# Tuning a nanobody against a Thermus rubrerythrin-domain protein

The target is a rubrerythrin diiron-binding domain-containing protein from Thermus, possibly a single domain of it: MDPVKVLQRAYQDELLDALRAEGAAQGVPYPHVRALLLEVARRERAHAEALAEALRRRGASLPPAPKPEEGGWETLLRLLSEEGLDRAYYLESTFPDPELEALFTRLGQEERLNQEAVRKAVMLIGGGL

Our starting binder is a nanobody: QVQLQESGGGLVQAGGSLRLSCAASGNISSRSDMGWYRQAPGKEREFVASISYLGLTDYADSVKGRFTISRDNAKNTVYLQMNSLKPEDTAVYYCAVLRYGFISSVSSVDYWGQGTQVTVSS

Co-folded model of the target and the binder:
């Protein structure tokens, strides 16, 4: 397994999730729900920066960023359904390198917070705020 | 359920080219990676190439520079352009949908195609 490819894949995933959370937040009229989604986006971008630093230390380039997505209910539902995949990716990836193991353990733990926040946003909107 | 249909295999002379296609039908996650594996007679199935849903590629060392993987997400189709073919490339080529992540292990495959024979004659 090539750790650079694993890091590049995760970097793109985090940026996609950040763009989706930002797009979803733009479509939400409720300030407290918007704040939940923007906090998810902030966390995803912090994860992407940590992965970029790990790539830089290995002399690797950053892969192309994904395109922004339109917001809305469907985007929020995609974000909800796919946050579990990011957490699984971090927890199931293993490395001989202790630095990468520690990084992925931390990112996997933090993805639970994102999953909880997105789930709460869906409940608040779907419950007829 | 996902079904994978490979096409494009066949007999080709050494130095020649083939293009494999694999169309996926059914409900595939929007983040599914896809790839190609191959199995020569009497050998274990081995990784050839993979491509992420966002176009990040990986190749086995034995095919780097000769093979190119690509995908069309709108058609759920992955392609393998095989150039400068050698007799040692002779194998059954399998399309695969990977569970999640950029992992080249056979155990990470969620769905396999039926395989298509590629035979390279000297």
């Amino acid at each position: 397994m090539d750790p650079v490819k694993v890091l590049q894949r995760a970097y793109q995933d985090e940026l996609l999730d950040a763009l989706r959370a930002e797009g979803a937040a733009q479509g939400v009229p409720y300030p407290h729900v918007r704040a939940l989604l923007l906090e998810v986006a902030r966390r995803e971008r912090a994860h992407a920066e940590a992965l970029a630093e790990a790539l830089r230390r290995r002399g690797a380039s950053l892969p192309p960023a994904p395109k922004p997505e339109e917001g809305g209910w469907e985007t929020l539902l995609r974000l909800l359904s796919e946050e579990g995949l990011d957490r699984a990716y971090y927890l199931e990836s293993t490395f001989p390198d202790p630095e990468l193991e520690a990084l992925f353990t931390r990112l996997g733990q933090e993805e639970r917070l994102n999953q909880e926040a997105v789930r709460k946003a869906v409940m608040l909107i779907g419950g007829g705020l | 359920q996902v079904q994978l249909q490979e096409s494009g295999g066949g007999l080709v002379q050494a130095g020649g080219s083939l293009r494999l296609s694999c169309a996926a039908s059914g409900n595939i996650s929007s983040r599914s990676d896809m790839g190609w594996y191959r199995q020569a007679p009497g050998k274990e199935r081995e990784f050839v190439a993979s491509i992420s849903y966002l176009g990040l590629t990986d190749y086995a060392d034995s095919v780097k520079g000769r093979f190119t993987i690509s995908r069309d997400n709108a058609k759920n189709t992955v392609y393998l352009q095989m150039n400068s073919l050698k007799p040692e490339d002779t194998a059954v080529y399998y399309c695969a949908v990977l569970r999640y992540g950029f992992i080249s292990s056979v155990s990470s495959v969620d769905y396999w195609g039926q395989g298509t024979q590629v035979t390279v004659s000297s």

The site is mostly helical. The target offers basic K5 and R9, acidic D13, D17, E82 and D86, and nonpolar surface at L16, P66 and Y89. Both chains are numbered sequentially, without an antibody scheme.

In the binder's CDR1, R31 forms salt bridges with target D17, E82 and D86, while D33 pairs with target R9. CDR2 lays Y53, L54 and L56 against the site, and CDR3 adds Y100 and F102. All structures and outcomes here are computed predictions, untested by experiment.

Each trial mutates the working design, the best so far.

## Trial 1: S52W

True or false: S52W makes the nanobody a weaker binder.

Result: False; predicted binding barely shifts. The CDR2 serine only grazes target R9 and Q12, whereas tryptophan rests against both and D13. But binder Y53 loses its contact with target R9 and its hydrogen bond to D13, perhaps cancelling the gain. We keep serine.

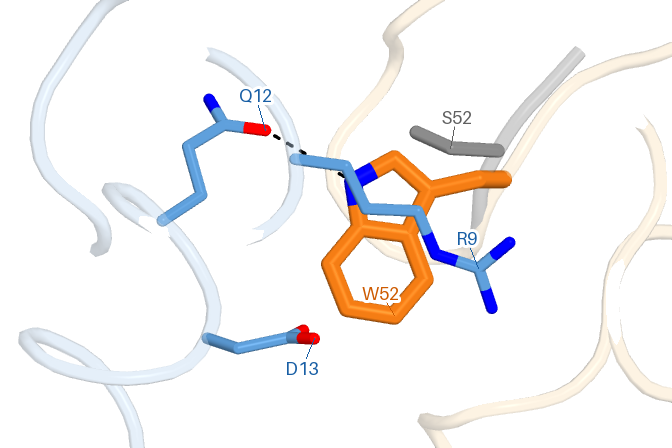
S52W, with the old side chain gray, the new one orange, and target R9, Q12 and D13 blue. Throughout, dashed lines are the polar contacts of just the one model drawn; the text goes by what most predictions agree on, which may be fewer bonds.

## Trial 2: D58R

True or false: D58R would boost affinity.

Result: False; predicted affinity goes down. In CDR2, D58 lies at the edge of target K5, and the variant cannot be placed reliably. Putting a positive charge near lysine probably causes repulsion. Aspartate stays.

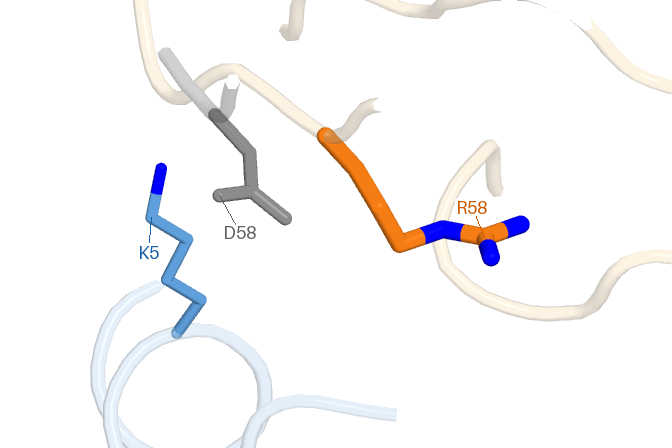
D58R with target K5.

## Trial 3: Y100F+G101Y+I103G

Judge the Y100F+G101Y+I103G variant: does binding drop?

Result: No, predicted binding climbs. In CDR3, F100 keeps the contact with target Y89 without needing a hydroxyl. Y101 reaches target R9 where glycine had no lasting partner, and G103 gives up a faint touch on target M1. Binder F102 leaves target K5 and R9. The added ring may help, but the mutations cannot be separated. All three enter the working design.

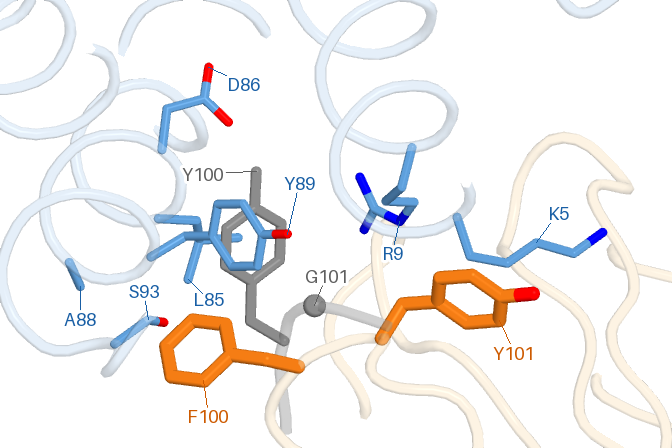
Y100F and G101Y with target residues including K5, R9 and Y89.

## Trial 4: S104V

Does S104V favour binding or disfavour it?

Result: It is predicted to disfavour it. This CDR3 serine has no consistent target contact, and valine merely brushes target M1, which hardly explains the loss. The working design is unchanged.

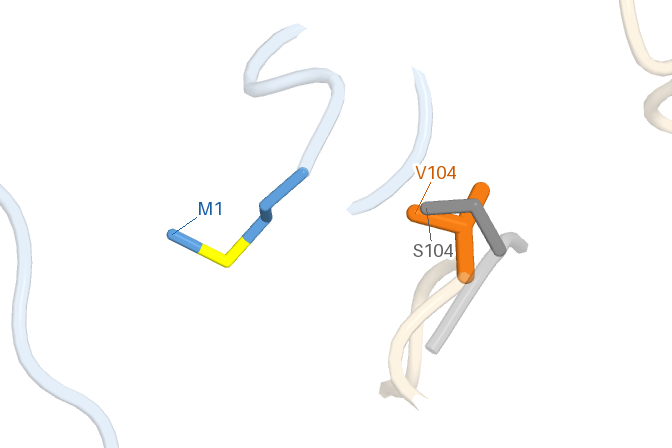
S104V with target M1.

## Trial 5: S29A+Y53T+L54E

True or false: S29A+Y53T+L54E weakens binding.

Result: True, predicted binding becomes far weaker, with no dependable placement. In CDR2, Y53 ordinarily covers target R9 and L16 and hydrogen-bonds to D13, while L54 nestles against target Q12, L16 and P66. Threonine probably lacks the reach, and glutamate brings charge to a largely nonpolar patch. CDR1's S29 only skims target L85, though its mutation may contribute. We keep none.

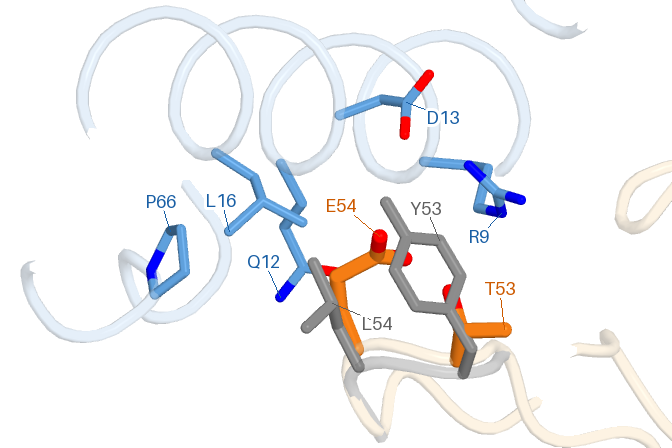
Y53T and L54E overlaid on the earlier pose, with target R9, Q12, D13, L16 and P66.

## Trial 6: R31E+Y101H+F102Y

True or false: R31E+Y101H+F102Y would raise affinity.

Result: False; computed affinity falls sharply, and the binding position becomes uncertain. In the working design, R31 bridges target D13, D17, E82 and D86, acids that should repel glutamate. Binder Y101 on target R9 and binder F102 on target M1, Y89 and S93 change too, so no single mutation takes the blame. All are discarded.

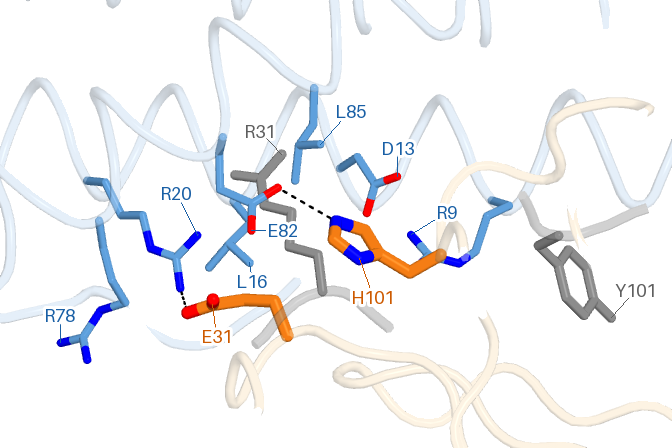
R31E and Y101H with target residues including R9, D13, R20 and E82.

## Trial 7: S104V+S108N

Judge the S104V+S108N variant: does binding drop?

Result: No, modelled binding rises. Neither CDR3 position holds the target before or after. Elsewhere, binder Y101 gains a hydrogen bond to target D13, and binder F102 meets target E92. Since S104V alone fares worse, adding N108 appears to make the difference, perhaps by reshaping the loop together with valine. Both are carried forward.

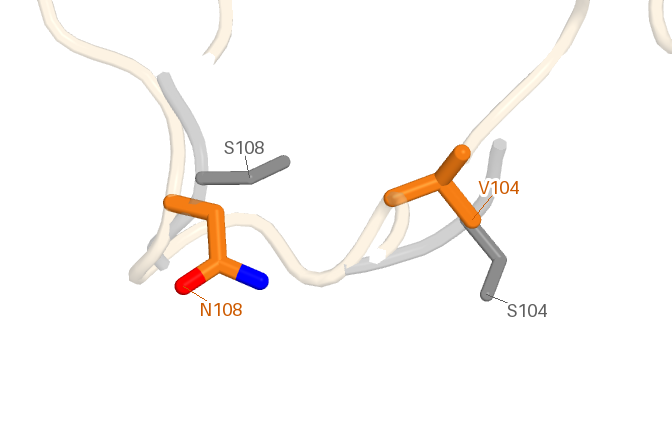
S104V and S108N, with the old binder overlaid on the new pose and no target residue close enough to draw.

## Trial 8: S52H

Does S52H favour binding or disfavour it?

Result: It favours predicted binding. Histidine preserves serine's contact with target R9 and adds a hydrogen bond to D13. Binder L56 also reaches target P63, although binder R31 and T57 lose backbone hydrogen bonds to target R9 and K5, respectively. Histidine may supply a donor at a suitable distance, where the larger tryptophan mostly supplies bulk. H52 joins the working design.

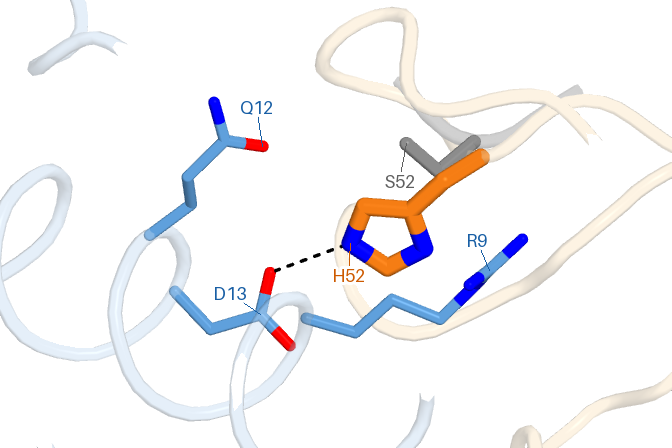
S52H with target R9, Q12 and D13.

## Trial 9: R31N+Y101G

True or false: R31N+Y101G makes a weaker binder.

Result: True, it is predicted to be much weaker, and no trustworthy arrangement emerges. Neutral asparagine cannot replace R31's salt bridges to target D13, D17 and D86. Glycine removes the ring that Y101 sets against target K5, V6 and R9. Either loss could be responsible, and we adopt neither mutation.

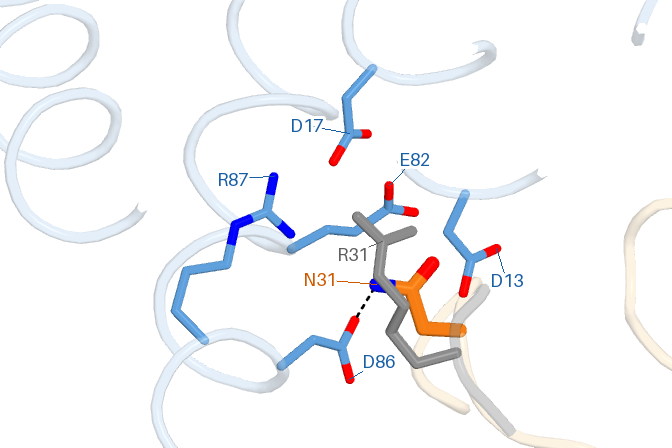
R31N with target D13, D17, E82, D86 and R87.

## Trial 10: R31N+F102P

True or false: R31N+F102P would boost affinity.

Result: False; expected affinity plunges, again without a reliable placement. Besides removing R31's charge from the acidic patch, this takes F102's ring off target Y89 and S93, and proline may distort CDR3. R31N is common to two large losses, which is suggestive but does not isolate it. The pair is dropped.

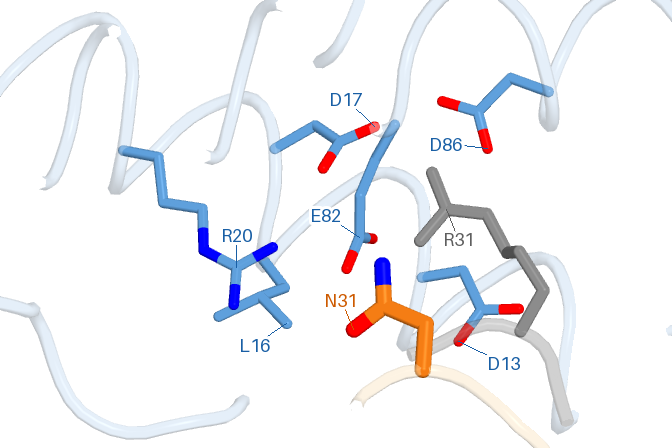
R31N overlaid on the earlier pose, with target residues including D13, D17, E82 and D86.

## Trial 11: D33Q+Y101L+G103L

Judge the D33Q+Y101L+G103L variant: does binding drop?

Result: Yes, predicted binding drops steeply. In CDR1, D33's salt bridge with target R9 becomes a hydrogen bond from neutral glutamine. Where Y101 spans target K5, V6 and R9, leucine scarcely reaches V6. L103 loses glycine's marginal contact with target M1. Lost charge pairing and thinner packing plausibly add up. The working design stands.

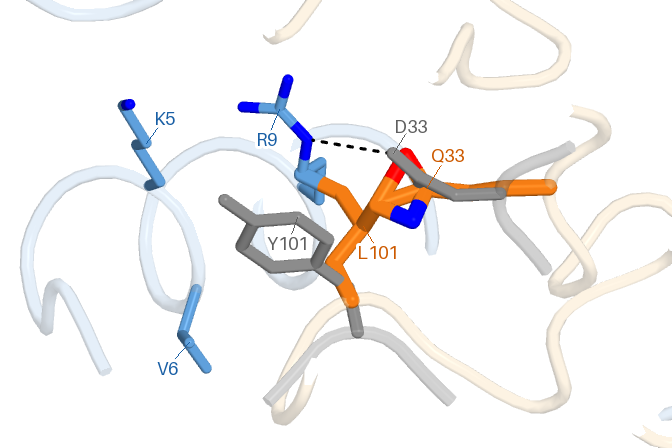
Y101L and D33Q with target K5, V6 and R9.

## Trial 12: L98I

Does L98I favour binding or disfavour it?

Result: The prediction is that it favours it. At the base of CDR3, neither leucine nor isoleucine steadily engages the target, so contacts do not explain the gain. Branching nearer the backbone might support the loop. We keep I98.

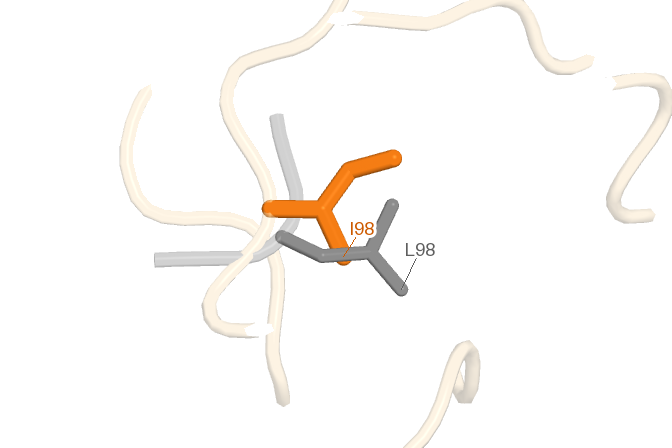
L98I, with no target residue close enough to draw.

## Trial 13: S50I+L56F+F102A

True or false: S50I+L56F+F102A weakens binding.

Result: True, computed binding is far weaker, and the complex is ill defined. In CDR2, S50 lightly touches target R9, while L56 fits against target Q8, R9, Q12 and P63, with a backbone hydrogen bond to R9. Larger residues may crowd this region. Meanwhile, alanine removes F102's ring from target Y89, E92 and S93. The causes remain entangled, and none of the mutations is retained.

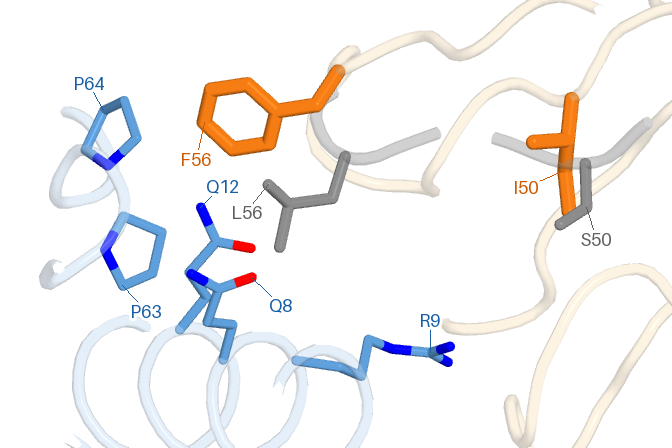
L56F and S50I with target Q8, R9, Q12, P63 and P64.

## Trial 14: G103R

True or false: G103R would raise affinity.

Result: False; modelled affinity falls a long way. Both residues only graze target M1, but the binder shifts. Its L56 loses the backbone hydrogen bond to target R9, its F100 leaves target K5, and its Y101 trades target V6 for E92. CDR3 may need glycine's small size or flexibility to seat the neighbouring rings. Glycine stays.

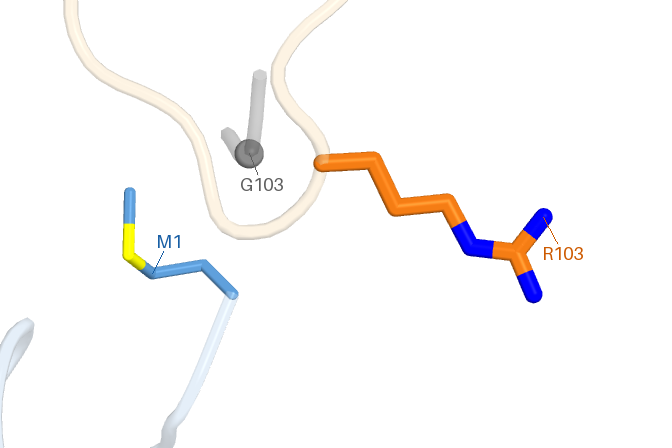
G103R with target M1.

## Trial 15: R31E

Judge the R31E variant: does binding drop?

Result: Yes, predicted binding drops heavily, leaving no credible placement. In the working design, R31 lies along target D13, D86 and Y89 and forms salt bridges with E14, D17 and D86. Here the mutation stands alone, and the likely explanation is that attraction turns into repulsion. We keep arginine.

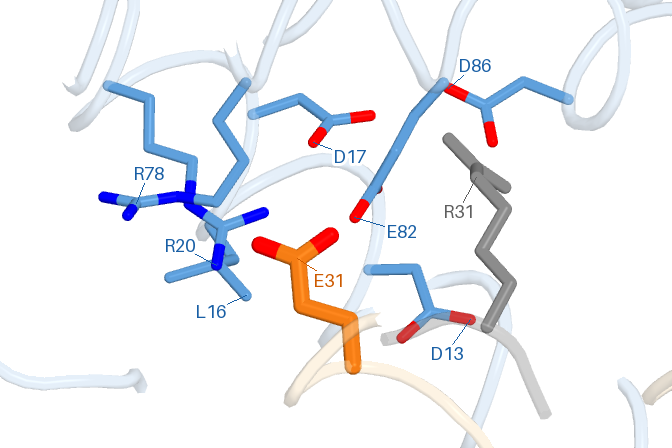
R31E overlaid on the earlier pose, with target residues including D13, D17, E82 and D86.

## The final design

The best design comes from trial 12, carries S52H+L98I+Y100F+G101Y+I103G+S104V+S108N, and is predicted to bind far better than the start: QVQLQESGGGLVQAGGSLRLSCAASGNISSRSDMGWYRQAPGKEREFVASIHYLGLTDYADSVKGRFTISRDNAKNTVYLQMNSLKPEDTAVYYCAVIRFYFGVSVSNVDYWGQGTQVTVSS

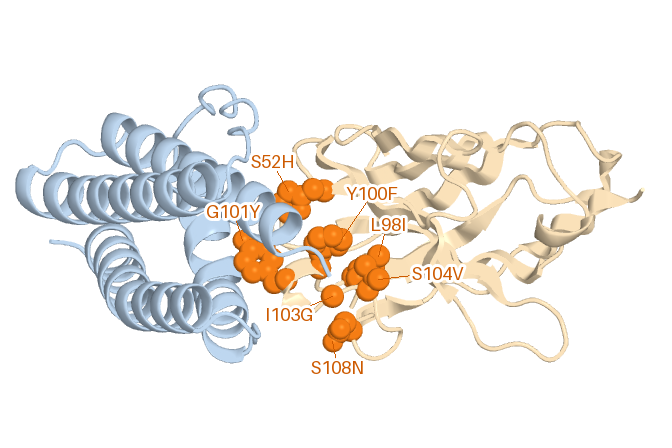
The final complex, with the target pale blue, the binder pale orange, and side chains that differ from the start as orange spheres.

## What does this target want from a binder?

The predictions favour matched charges: binder R31 among target E14, D17 and D86, binder D33 opposite target R9, and binder D58 opposite target K5. They also favour hydrogen-bond donors for target D13, supplied by binder H52 and Y101.

Around these, they favour nonpolar and aromatic side chains. Binder Y53, L54 and L56 cover the patch around target Q12, L16, P63 and P66. In CDR3, F100 meets target M1, K5, V6 and R9; Y101 meets target V6, A10, Y89, Y90 and F104; and F102 meets target Y89, E92 and S93. These binder positions are mutated only in groups, so their individual worth is less certain. Glycine at binder 103, I98 and the V104/N108 pair seem to help indirectly.

Above all, the predictions argue against reversing the charge at binder 31 or 58, or placing arginine at 103. More tentatively, they discourage neutralising 31 or 33, stripping the rings from 53, 101 or 102, charging 54, and enlarging 50 and 56.